Researcher: The binder covers a patch of the terminase small subunit where helices meet a short strand.

The target sequence is MRFTGRLKGRLIDCHTILFESEEDFRQAYDELKAYEKLTLEIKPYRAKRSLDANSYLWVLLDKLADKLDITRWQAYLNELKSHGAFEYIPLREKDIYLAQSVFRIVIDRGAQEVKDLKGRAETLHTLQCYKGSSKYNTKEMSRLIKGVLEDCREVGIPDADLLTPDEKEELRQKWGIEL

The starting minibinder is SEAIKKIYRMYNEGIFPDKDDLLSYLANTLAEFLNNYPGEKEVIRELDRLAHVAEEGTDEEFRKALEKYAAQ

How do they fit together?

Modeller: The binder's second helix lies across the target's W73, Q74, L77 and Q100 to V106, while its third helix meets T71 to W73. All structures and binding outcomes here are computed predictions, not measurements.

Researcher: What does D20L do?

Modeller: In the second helix, D20 forms salt bridges with the target's R104 and K135, plus a backbone hydrogen bond to R104. Predicted affinity decreases sharply. No reliable pose emerges, probably because leucine cannot pair with those positive charges.

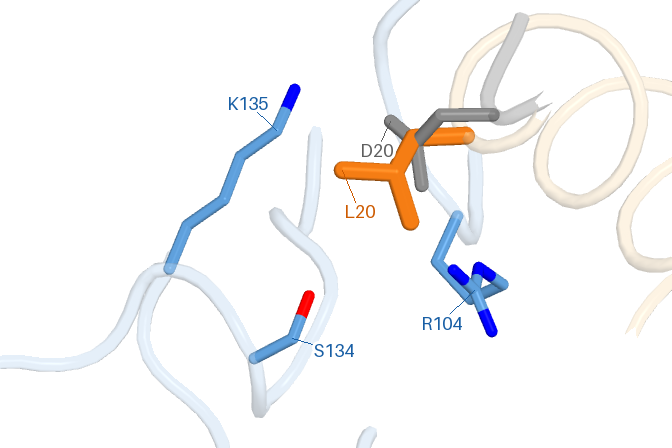
D20L near the target's R104, S134 and K135, with the old side chain gray, the new one orange and target residues blue. Each close-up shows one of several predicted models, with close polar atoms joined by dashes; some don't hold up in repeat predictions, and the text doesn't count them.

Researcher: And E55L, in the third helix?

Modeller: E55 only grazes the target's W58 and W73. The design scores far below the start and has no dependable placement. Such faint contacts don't explain so large a loss.

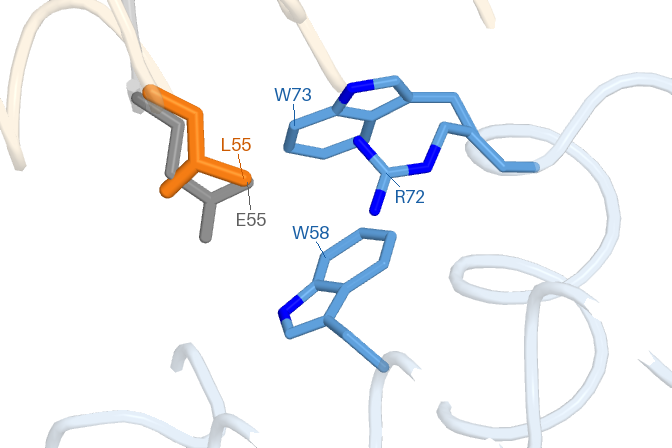
E55L with the target's W58, R72 and W73.

Researcher: What about L34M?

Modeller: L34, in the second helix, rests against the target's Q74. The mutation is predicted to strengthen binding, so this design becomes the template, the running best on which mutations are made. M34 reaches the target's L77 as well as Q74, and the binder's I44 now meets Q74. The flexible, unbranched side chain may fit more easily than leucine.

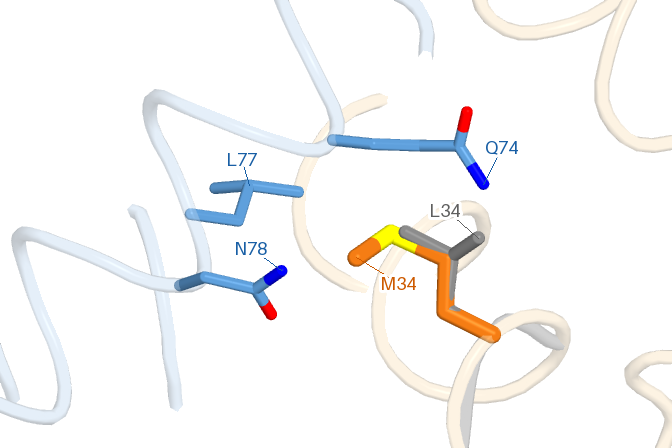
L34M by the target's Q74, L77 and N78, with the old binder overlaid on the new pose.

Researcher: How does L26I fare?

Modeller: L26, in the same helix, has no lasting contact with the target. Predicted affinity increases, and the template takes on I26. Isoleucine makes no steady contact either, and the binder's S24 loses its hydrogen bond to the backbone of target V102, so the contacts leave the gain unexplained.

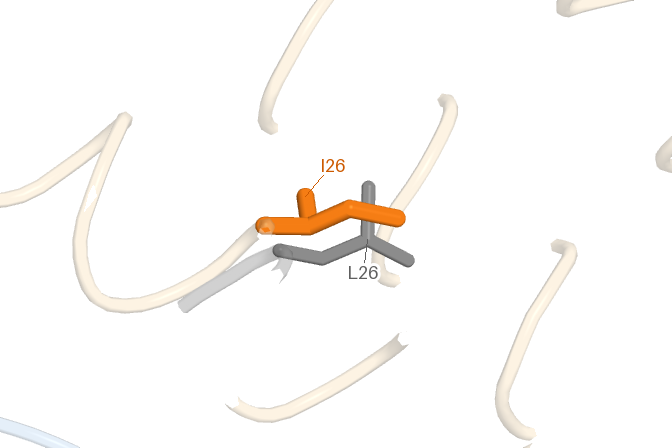
L26I, with no target residue near enough to draw.

Researcher: What happens with I15P?

Modeller: I15, in the loop before the second helix, brushes the target's Y97. This design scores below the template. Proline gives up that touch, and its ring may constrain the loop unfavorably.

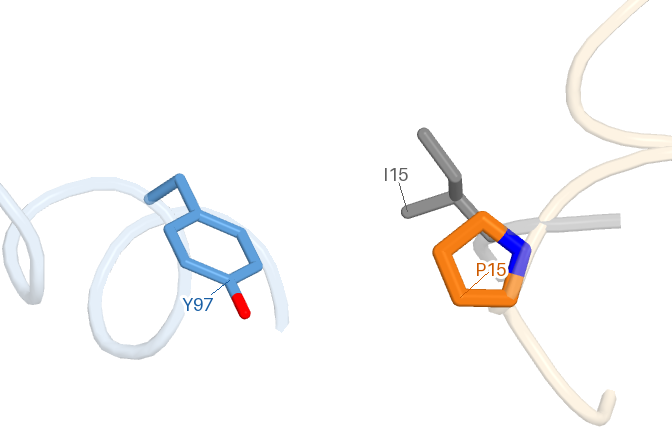
I15P beside the target's Y97.

Researcher: And D48I?

Modeller: From the third helix, D48 sits against the target's T71 and hydrogen bonds to it and to the W73 backbone. Binding is predicted to weaken greatly, with no convincing pose. Isoleucine's side chain cannot accept hydrogen bonds, which likely removes an anchor for this helix.

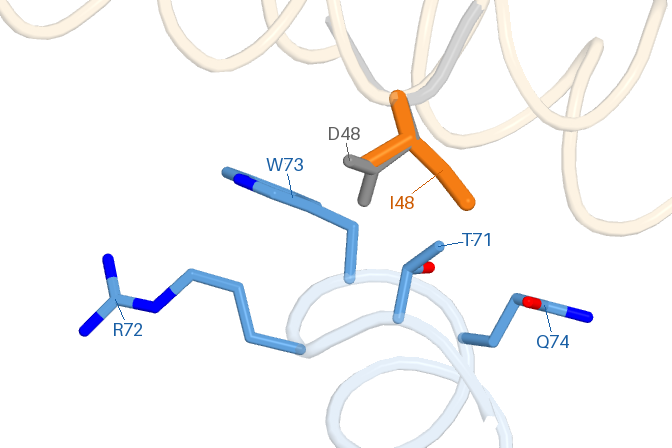
D48I overlaid on the earlier pose, with the target's T71, R72, W73 and Q74.

Researcher: What does N28W do?

Modeller: N28, midway along the second helix, hydrogen bonds to the target backbone at Q100, F103, R104 and V106, and nestles against Q100, I105 and V106. Predicted affinity decreases steeply. The binder finds no trustworthy placement, presumably because tryptophan is too bulky for this snug, polar site.

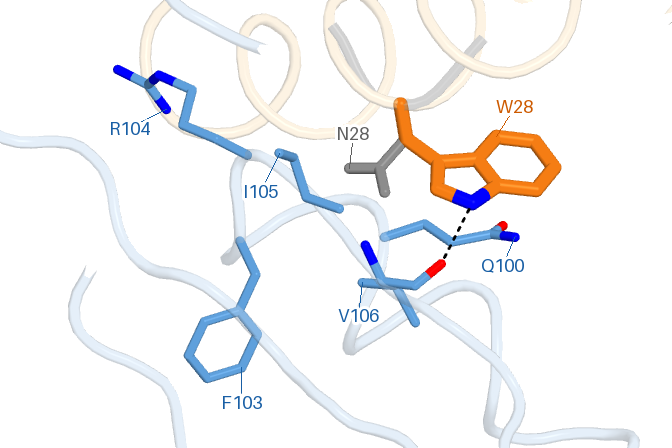
N28W among the target's Q100 and F103 to V106.

Researcher: How about L30V?

Modeller: L30, also in the second helix, leans on the target's W73 and L77. The design scores far below the template, and its pose is uncertain. Valine is shorter and less favorable in helices, so it may support this hydrophobic contact poorly.

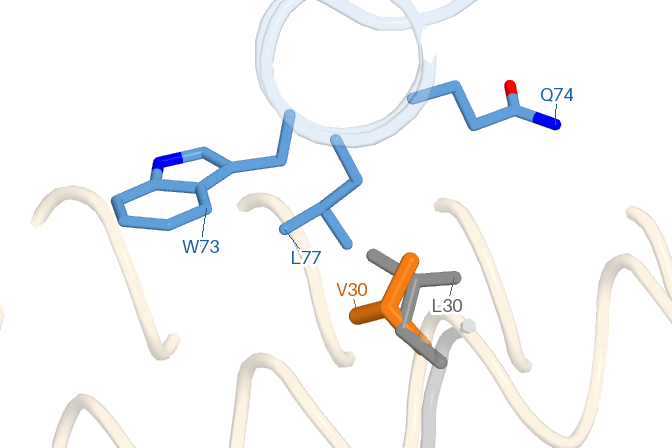
L30V with the target's W73, Q74 and L77.

Researcher: And N28Y?

Modeller: This again replaces the asparagine bonded to the target backbone around R104. It is predicted to weaken binding severely. As with tryptophan, no clear pose results, suggesting that a large ring has no room here.

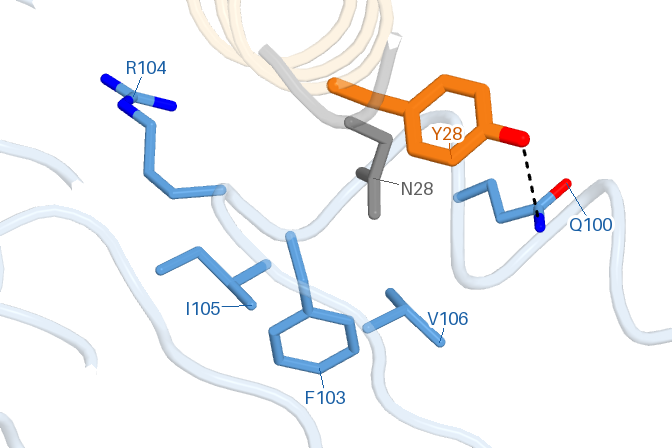
N28Y among the target's Q100 and F103 to V106.

Researcher: What comes of N35F?

Modeller: N35, late in the second helix, makes only glancing contact with the target's K81. The design scores above the template, and F35 is kept. Its ring lies against the target's K81 and I105, plausibly burying nonpolar surface that asparagine left exposed. The binder's E55 gains a hydrogen bond to target W73, although its A27 and I44 lose their packing and D48 loses its bond to the W73 backbone.

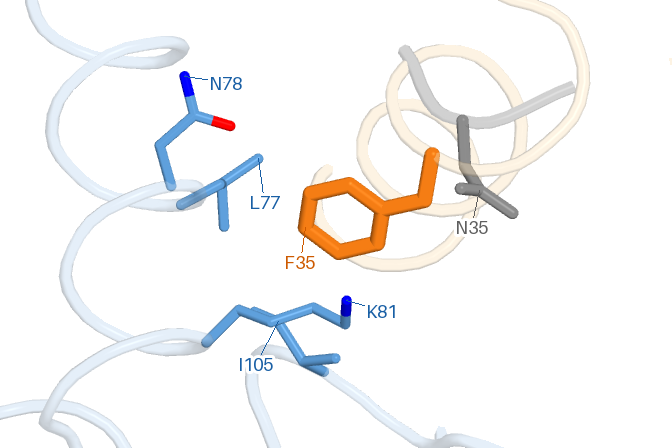
N35F with the target's L77, N78, K81 and I105.

Researcher: What about S24E together with L30A?

Modeller: In the second helix, S24 touches the target's S101 and V102 and hydrogen bonds to R104, while L30 contacts L77. Predicted affinity decreases by a wide margin. E24 forms a salt bridge with R104, but the binder's D20 loses its own, L23 leaves target W73 and R104, and A30 has no stable contact. Competition for the arginine or lost hydrophobic packing could be responsible; neither mutation is tested alone.

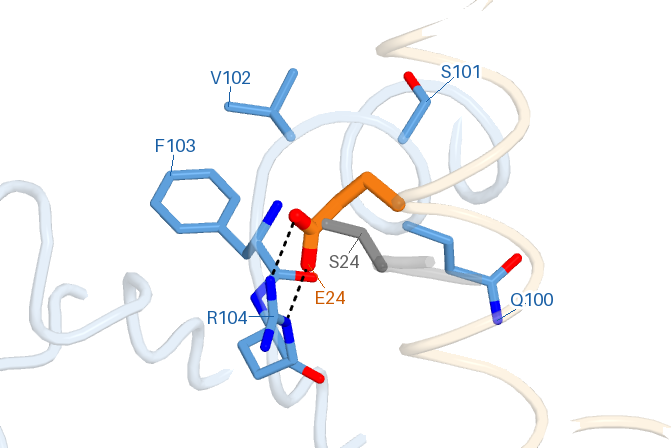
S24E beside the target's Q100 to R104.

Researcher: And M34S?

Modeller: M34 lies against the target's Q74 and L77. Predicted affinity is essentially unchanged, and the template keeps methionine. S34 hydrogen bonds to Q74, while the binder's A27, L30 and F35 gain packing and E55 and E56 lose polar contacts. These changes may offset one another.

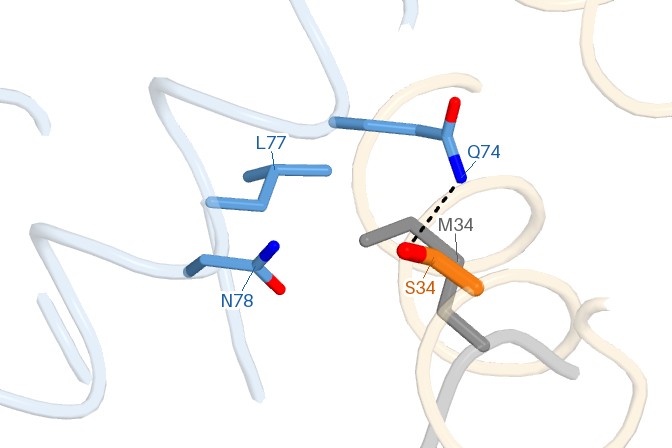
M34S with the target's Q74, L77 and N78.

Researcher: How do L23I and L30V fare together?

Modeller: L23, in the second helix, presses on the target's W73 and R104, and L30 on L77. The pair scores far below the template. I23 retains only W73, V30 still reaches L77, and the binder's E56 loses its salt bridge to target R72. L30V was already costly alone, so L23I's share is unclear.

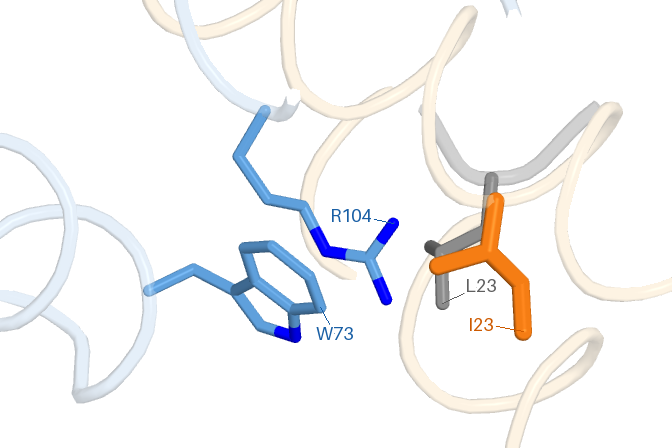
L23I with the target's W73 and R104.

Researcher: What does F16V do?

Modeller: F16, in the loop, skims the target's S101. The mutation is predicted to weaken binding. Valine skims S101 too, and the binder's E55 gains packing against target W73, so the contacts offer no clear cause.

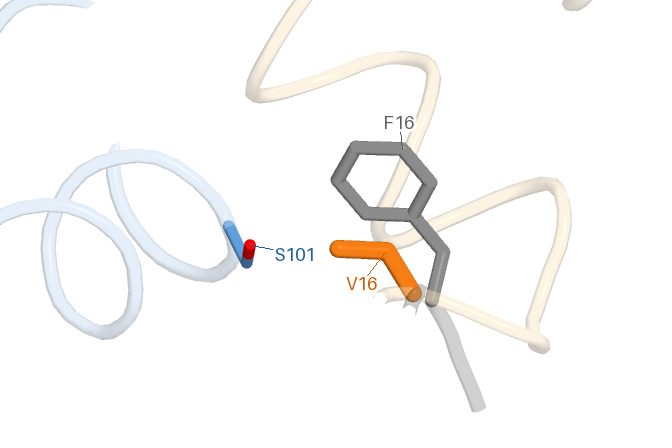
F16V near the target's S101, with the old binder overlaid on the new pose.

Researcher: And D21S with N28S?

Modeller: D21, early in the second helix, rests on the target's S101, and N28 bonds to the target backbone around R104. Predicted affinity increases, and both serines enter the template. S21 hardly meets S101. S28 keeps the packing and backbone contact with target Q100, and its own backbone bonds to that of R104. The binder's Y25, A31 and D48 gain contacts with target Y97, I105 and Q74, respectively. Smaller side chains may let the helix settle closer, but neither mutation can be credited alone.

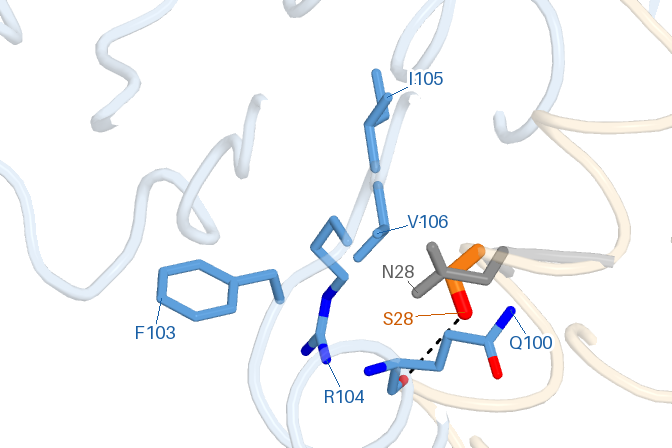
N28S among the target's Q100 and F103 to V106.

Researcher: What about F16T?

Modeller: F16 still has just a light touch on the target's S101. This design scores below the template, though threonine preserves that touch. Since valine also scores lower, the ring may help support the binder's own loop.

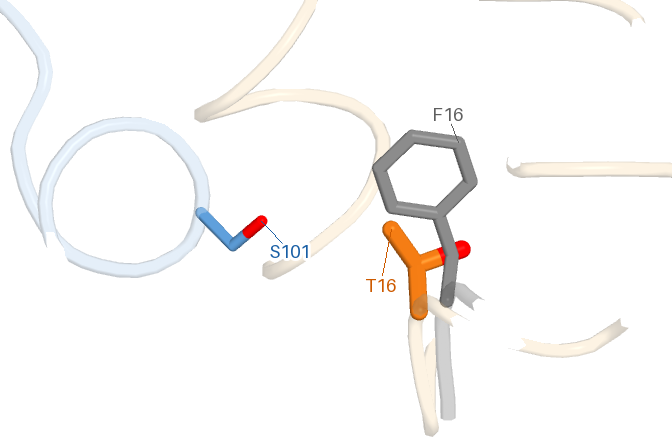
F16T near the target's S101.

Researcher: And M10L with Y25Q?

Modeller: M10 in the first helix and Y25 in the second both contact the target's Y97, and Y25 also meets Q100 through packing and a backbone hydrogen bond. Together the mutations are predicted to weaken binding. Q25 holds on to Q100, but binder positions 10, 15 and 25 all lose Y97. The binder's D20 gains polar contacts, while L23 leaves target R104. Uncovering Y97 is a plausible cause, though the two mutations' effects cannot be separated.

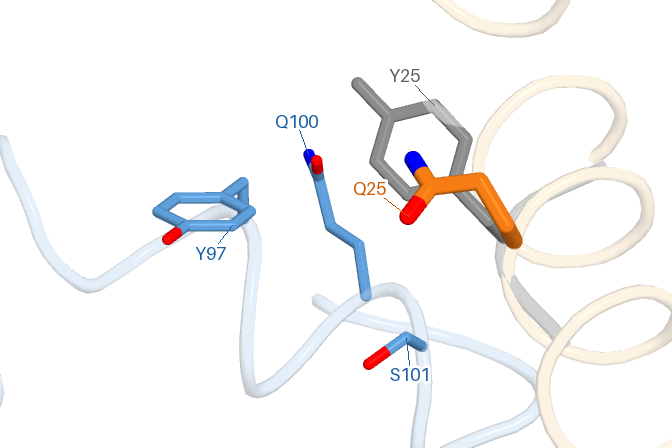
Y25Q with the target's Y97, Q100 and S101.

Researcher: Which design ranks highest overall?

Modeller: The one carrying D21S, L26I, N28S, L34M and N35F. It scores far above the start, with a confidently predicted interface.

Its sequence is SEAIKKIYRMYNEGIFPDKDSLLSYIASTLAEFMFNYPGEKEVIRELDRLAHVAEEGTDEEFRKALEKYAAQ

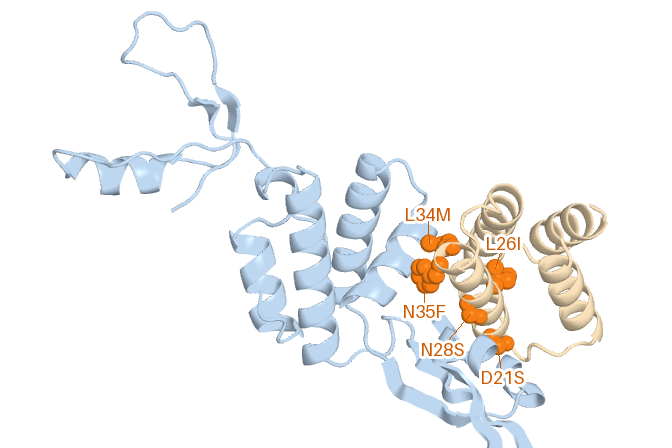
The whole final complex, with the target pale blue, the binder pale orange and side chains that differ from the start as orange spheres.

Researcher: What does this target want from a binder?

Modeller: The predictions favor a second helix with leucines at 23 and 30 against the target's W73 and L77, and phenylalanine at 35 against K81 and I105. Binder M10, I15 and Y25 supply nonpolar cover for target Y97. Compact polar residues suit binder positions 24 and 28, facing the target backbone, with serine at 28 favored alongside serine at 21. Position 34 accepts methionine or serine.

Acidic side chains complete the modelled interface: binder D20 pairs with target R104, D48 with T71 and Q74, E55 with W73, and E56 with R72. Isoleucine at 26 and phenylalanine at 16 are preferred despite little or no target contact. The predictions argue against hydrophobic replacements at 20, 48 or 55, large rings at 28, shorter side chains at 30 and proline at 15.